# Refining a nanobody against a PDZ domain-containing protein

The target was a PDZ domain-containing protein from Clupeocephala.

Target sequence, possibly a single domain of the protein: DRCKLHNVALSGGAPWGFTLRGGLEHGEPLIITKVEEGSKAAAVRLQAGDELVTINEVPLNGYRQEAICLVKGSHKTLTLEVKR

Starting nanobody (VHH), numbered sequentially along the chain: DVQLVESGGGLVQPGGSLRLSCAASGFTISIYDMGWFRQAPGKEREFIGAIDDSGGDTWYAYSEKGRFTISRDNSKNTLYLQMNSLRPEDTAVYYCAASRDFKDSGKDYDYWGQGTLVTVSS

Predicted starting complex, target first:
Amino acid sequence: DRCKLHNVALSGGAPWGFTLRGGLEHGEPLIITKVEEGSKAAAVRLQAGDELVTINEVPLNGYRQEAICLVKGSHKTLTLEVKR
Amino acid sequence: DVQLVESGGGLVQPGGSLRLSCAASGFTISIYDMGWFRQAPGKEREFIGAIDDSGGDTWYAYSEKGRFTISRDNSKNTLYLQMNSLRPEDTAVYYCAASRDFKDSGKDYDYWGQGTLVTVSS
Repeated sequence: DRCKLHNVALSGGAPWGFTLRGGLEHGEPLIITKVEEGSKAAAVRLQAGDELVTINEVPLNGYRQEAICLVKGSHKTLTLEVKR
Repeated sequence: DVQLVESGGGLVQPGGSLRLSCAASGFTISIYDMGWFRQAPGKEREFIGAIDDSGGDTWYAYSEKGRFTISRDNSKNTLYLQMNSLRPEDTAVYYCAASRDFKDSGKDYDYWGQGTLVTVSS
């Protein structure tokens, strides 16, 4: 039950192949909900259920809007830190 | 019981404007990202753009976003698409869709409307 931090780095630009849900706007953590088979996200072993805590070395404030902005701003590389 | 219904489509001249509405019933859109899509005759359905659950952020799939504006009114459970400077190439069936999850592509939305036809012709 202990959370562990995992760092992954995706290359090649969007689409990255994951979806996310939640955020403080809804009183929820930011959770990866799907990782598409064969995708860039799958290649780096991102998993459904992972909680996003850092994007591109920016510690997240928990709001969904910030996370989406950072993901959309990542044109060639996207780095994520997740709790598993 | 869950339904999305688009309205406001019709015939419009090139250079004209049209506002589409998408009314939801059976669920509240306030916790969903909402998106607009279109499908022209003989083409695959294409993503136009989306708006986040609070209405604070929008994103568009192509450079035509300057002509199209997405908005929502959660108190009326309704999504809107304002289309300006319409061109014959915008002729398509326009669909709204809802997703609980952020998606960086226009795939696998949870609920879909039946579509409203927009024809741009002189």

All structures and outcomes here were predicted by computation, not measured in an experiment.

## Round 1: D52->K

In the binder's CDR2, the predicted effect of D52->K was weaker binding than with the starting design, which remained the reference. The replacement reversed a charge and lengthened the side chain. Neither design could be placed reliably on the target, so no contact explained the loss.

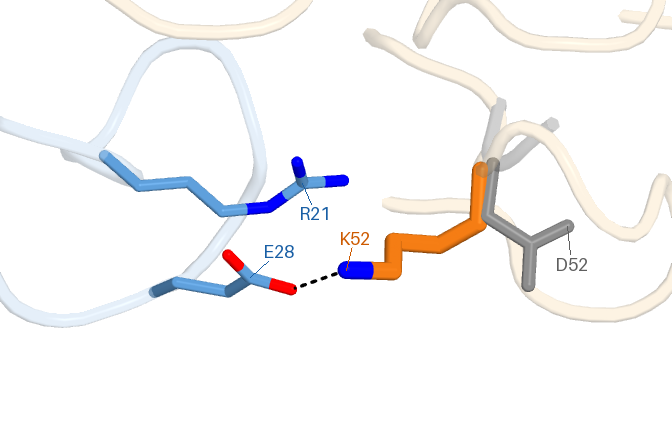
D52->K with the old binder laid onto the new pose, showing the old side chain in gray, the new one in orange and target R21 and E28 in blue. Each close-up shows one of several predicted models, with close polar atoms joined by dashes; the description keeps to bonds found in a majority of the models.

## Round 2: D101->M

The D101->M variant, altered in CDR3, was expected to bind less tightly than the reference. A short acid gave way to a flexible, nonpolar side chain. The lost charge may have mattered, but the binding geometry was uncertain both before and after.

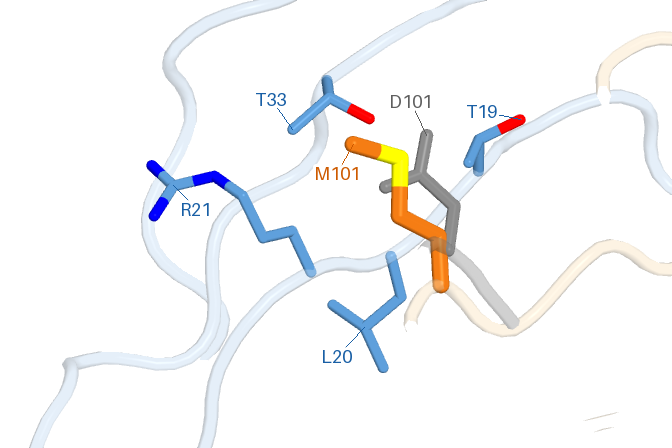
D101->M with target T19, L20, R21 and T33.

## Round 3: D101->S

For D101->S, the prediction was impaired binding. Serine kept this CDR3 position small and polar, yet it fell short as methionine had. That suggested a need for the carboxylate itself, although there was no dependable structure to check the idea against.

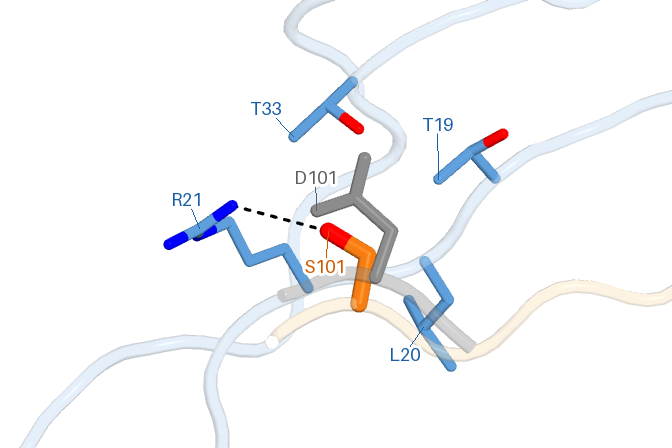
D101->S beside target T19, L20, R21 and T33.

## Round 4: F102->T

With F102->T in CDR3, the modelled interaction suffered. Threonine offers much less nonpolar surface than a phenyl ring, so hydrophobic contact may have been lost. Neither design had a settled position on the target to confirm this.

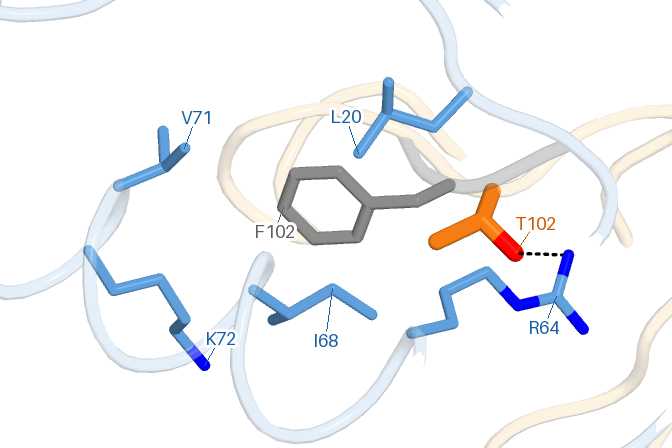
F102->T among target L20, R64, I68, V71 and K72.

## Round 5: D104->E

After D104->E in CDR3, predicted binding improved, and the variant became the reference. The binder now took up a well-defined position, with its E104 lying against target loop residues P15 and W16 and hydrogen bonding to the backbone of W16. Glutamate carries the same charge as aspartate but is one methylene longer. That extra reach probably let the carboxylate meet the backbone while the side chain's carbons rested on the loop.

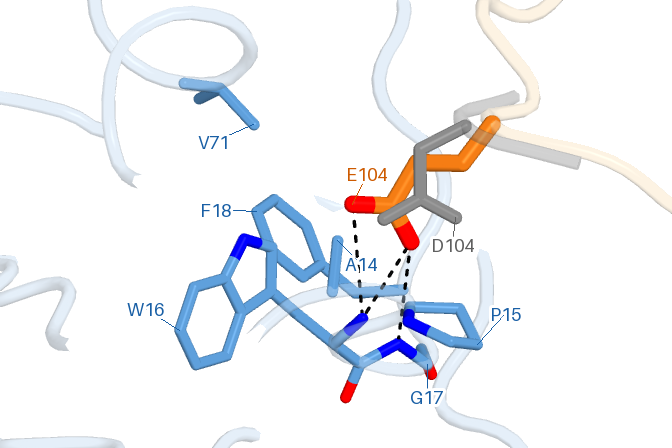
D104->E with target A14, P15, W16, G17, F18 and V71.

## Round 6: E104->M

Owing to E104->M, the computed complex weakened greatly. The binder's glutamate had both touched target P15 and W16 and bonded to the W16 backbone, whereas the variant could not be placed with confidence. Methionine has comparable length but is a poor hydrogen bond acceptor, so reach alone appeared insufficient.

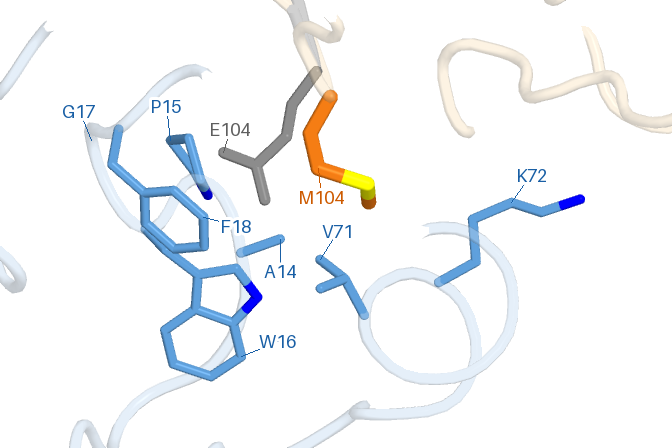
E104->M near target A14 through F18, V71 and K72.

## Round 7: K103->L

In CDR3, the expected effect of K103->L was weaker binding. The lysine had only grazed target T19, and with leucine the binder's placement became uncertain. So light a contact did not readily explain the result, though a charged side chain may have suited this position better than a greasy one.

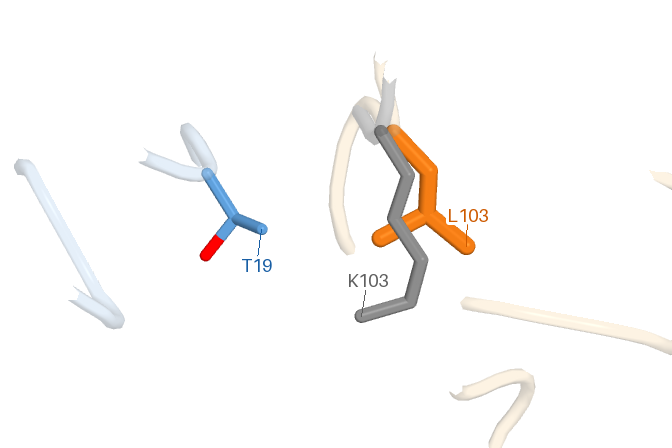
K103->L beside target T19.

## Round 8: D108->N

The D108->N variant, also in CDR3, was predicted to hold the target less tightly than the reference. Binder D108 had formed a salt bridge with K34 on a target strand, while the variant had no reliable binding geometry. Asparagine preserves aspartate's size and approximate shape but removes its charge, which pointed to the charge pairing as the useful feature.

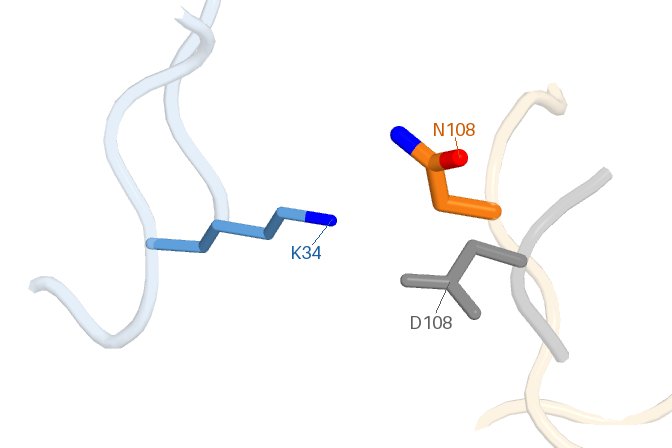
D108->N beside target K34.

## Round 9: E104->N

The prediction for E104->N was severely impaired binding. Glutamate's hold on target P15 and W16 gave way to an ill-defined complex. Asparagine can hydrogen bond, but it is shorter and neutral. Taken with aspartate and methionine, it suggested that this CDR3 position needed length and a carboxylate together.

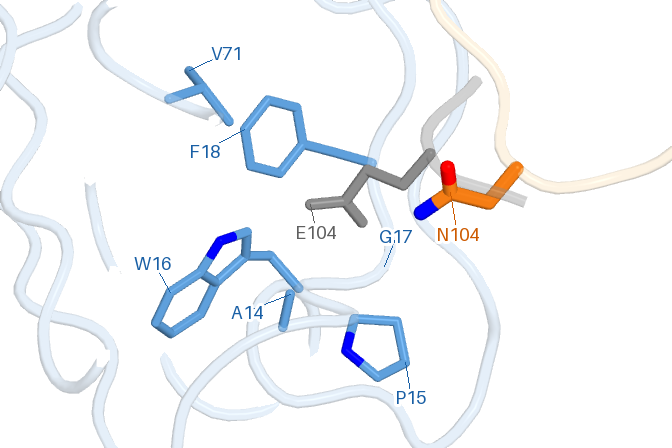
E104->N with target A14 through F18 and V71.

## Round 10: F102->L

With F102->L, the predicted interaction suffered badly. In the reference, binder F102 nestled against target L20, I68 and K72, and its backbone hydrogen bonded to that of L20. The leucine variant had no clear binding mode. Although also hydrophobic, leucine probably could not fill the space between the target's strand and helix as the broad ring did, a reading consistent with the earlier loss for threonine.

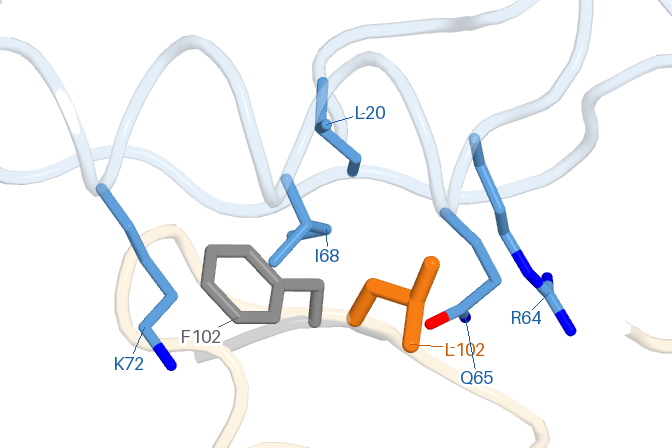
F102->L among target L20, R64, Q65, I68 and K72.

## Round 11: R100->E

After R100->E in CDR3, modelled binding deteriorated sharply. Binder R100 had formed a salt bridge with target E28 while lying against target R21, despite their shared positive charge. Reversing the charge might have eased that repulsion, but it would also have turned the attraction to E28 into a repulsion. This seemed the likelier influence, although the variant's placement was unresolved.

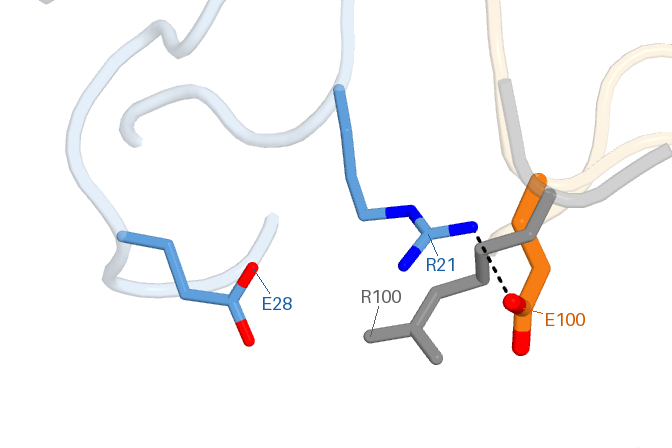
R100->E with target R21 and E28.

## Round 12: R100->Q

Owing to R100->Q, the complex was predicted to weaken. Its geometry was again uncertain, but the loss was smaller than with glutamate. Neutral glutamine would give up the salt bridge to target E28 without repelling that residue. Both results suggested that the bridge was worth more than relief from the nearby target R21.

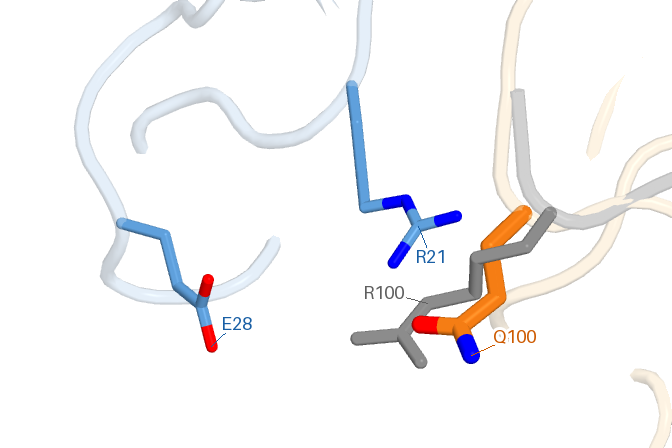
R100->Q with target R21 and E28.

## Round 13: G56->H

In CDR2, the computed effect of G56->H was stronger binding, and the replacement joined E104 in the new reference. Glycine, lacking a side chain, had made only glancing contact with Q65 on a target helix. Histidine both leaned on Q65 and hydrogen bonded to it. The gain plausibly came from giving an underused polar residue on the target a suitable partner.

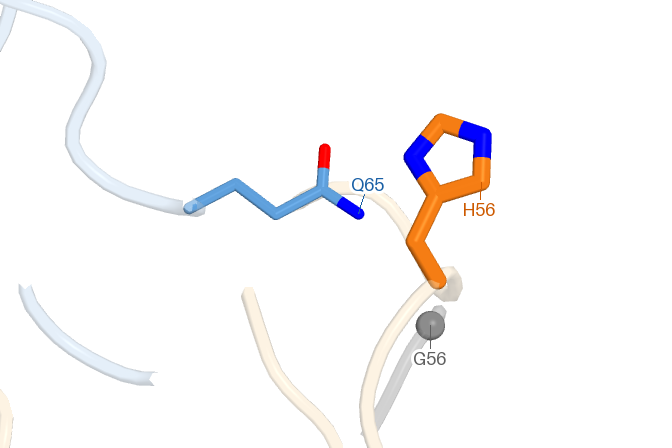
G56->H beside target Q65.

## Round 14: D53->S

The D53->S variant, altered in CDR2, was expected to bind less tightly than the reference. The aspartate had hydrogen bonded to target H26 and lain against target R64, forming a salt bridge with it. Serine merely brushed both residues. Shorter and uncharged, it apparently could not engage this basic patch as the carboxylate had.

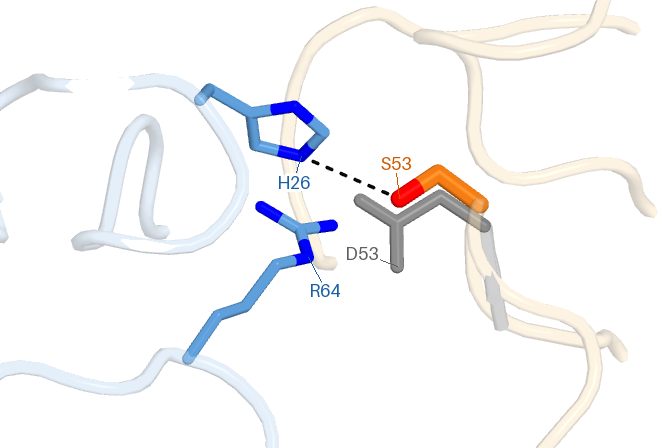
D53->S with target H26 and R64.

## Round 15: F102->R

For F102->R, the computed result was heavily impaired binding. The ring had been seated against target L20, I68 and K72, but the arginine variant found no dependable fit. Arginine is large, yet it would bring a positive charge into largely nonpolar surroundings bordered by a lysine. Alongside threonine and leucine, it implied that the site favored a side chain both bulky and hydrophobic.

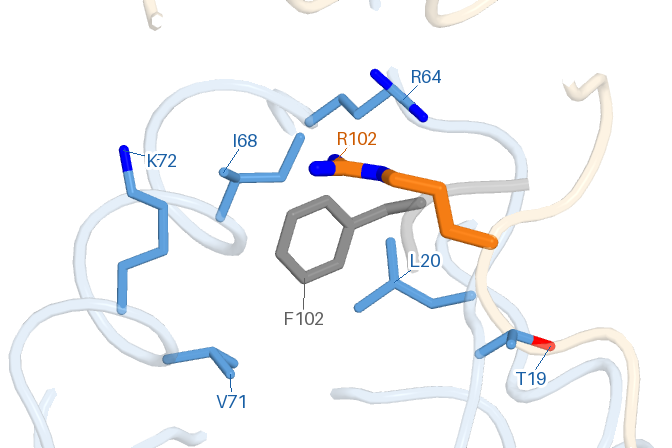
F102->R with the variant laid onto the earlier design's pose, showing target T19, L20, R64, I68, V71 and K72.

## Round 16: D101->I

With D101->I, the modelled interaction suffered greatly. Binder D101 had rested on target R21 and T33, forming a salt bridge with the first and a hydrogen bond with the second. An isoleucine side chain can make neither bond, and the variant's position was left in doubt. Loss of the same carboxylate could also account for the methionine and serine results in the starting design.

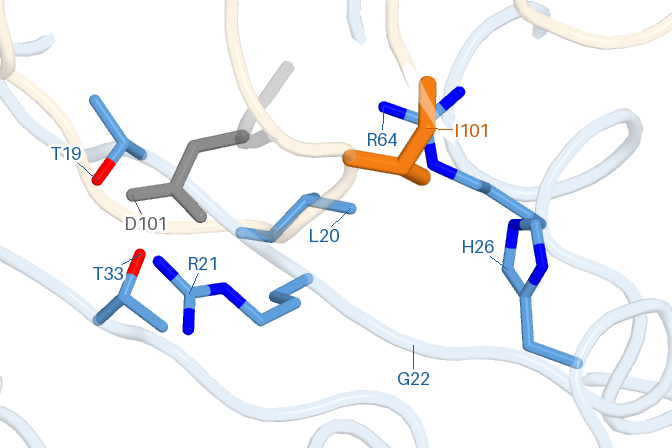
D101->I with the variant laid onto the earlier design's pose, showing target T19 through G22, H26, T33 and R64.

## Round 17: D57->I

After D57->I in CDR2, predicted binding improved greatly, and this variant, retaining H56 and E104, became the reference. The aspartate had formed a salt bridge with target K72. Isoleucine instead settled against Q65, I68 and C69 along the target helix, where covering nonpolar surface was probably worth more than the charge pair.

Contacts shifted in CDR3 too. Binder R100 gained a backbone hydrogen bond to target R64 and no longer lay against target R21, while binder D101 and F102 gained contact with target L20 and V71, respectively. Some of the benefit may therefore have come from a better fit across the interface.

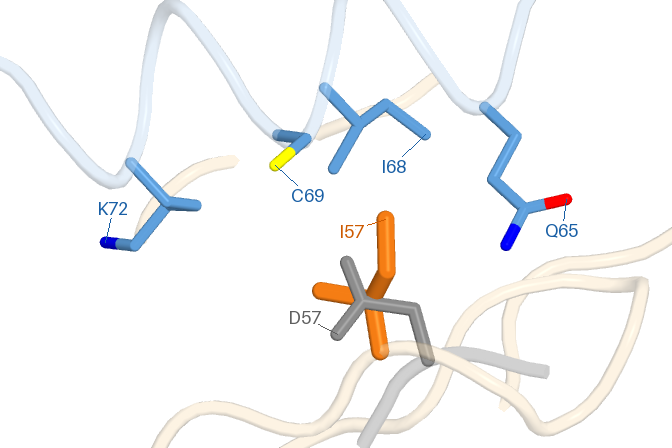
D57->I with target Q65, I68, C69 and K72.

## Round 18: W59->Y

Owing to W59->Y in CDR2, the predicted complex weakened greatly, so the reference kept its tryptophan. Both aromatic side chains lay against target K72, and that contact alone did not explain the loss. Elsewhere, however, the CDR3 contacts gained in the previous round disappeared: binder R100 with target R64, binder D101 with target L20, and binder F102 with target V71. The larger indole may have held the binder at an angle that let CDR3 sit closely.

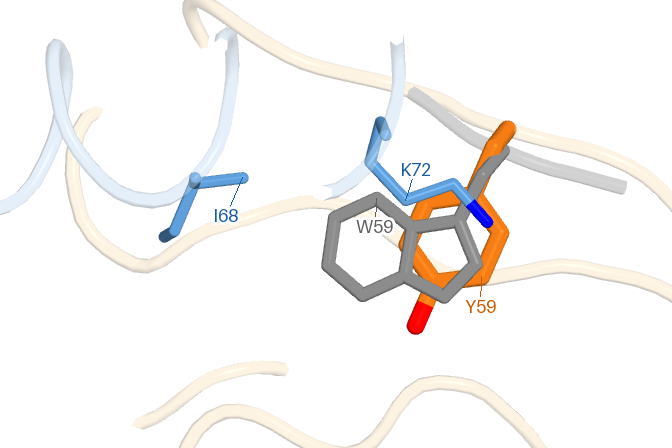
W59->Y beside target I68 and K72.

## The final design

The best design came from round 17 and carried G56->H, D57->I and D104->E. It was predicted to bind far better than the starting nanobody, with a confidently modelled interface.

Final sequence: DVQLVESGGGLVQPGGSLRLSCAASGFTISIYDMGWFRQAPGKEREFIGAIDDSGHITWYAYSEKGRFTISRDNSKNTLYLQMNSLRPEDTAVYYCAASRDFKESGKDYDYWGQGTLVTVSS

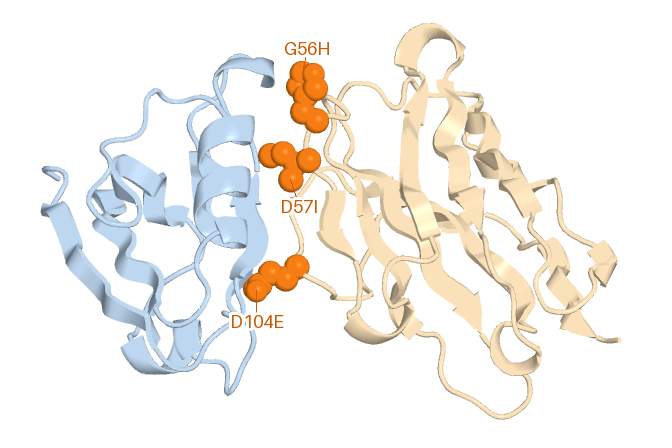
The whole final complex, with the target in pale blue, the binder in pale orange and the side chains that differ from the start as orange spheres.

## What this target wants from a binder

The predictions favored a large aromatic anchor at binder position 102, where phenylalanine fitted among target L20, I68, V71 and K72 and paired with the L20 backbone. Nearby, they favored a long acid at binder position 104, where glutamate lay on target P15 and W16 and, in the final design, hydrogen bonded to the backbones of W16 and G17.

Around this core, they favored complementary charges: binder R100 for target E28, binder D101 for target R21, binder D108 for target K34, and binder D53 for target R64. Binder D33 in CDR1 also formed a salt bridge with target R64, but was never varied. At binder position 103, beside target T19, lysine was preferred to leucine.

Along the target helix running through Q65 and K72, the predictions favored a close-fitting CDR2, with a hydrogen-bonding histidine at 56, a hydrophobic isoleucine at 57 and a full-sized tryptophan at 59.

The replacements to avoid, on these predictions, were those that shrank the binder's aromatic residues at 59 or 102, put a positive charge at 102, shortened or neutralized E104, or removed the paired charges at 53, 100, 101 or 108. A salt bridge was not always worth keeping, however: at binder position 57, with nonpolar target surface within reach, the predictions strongly favored hydrophobic contact.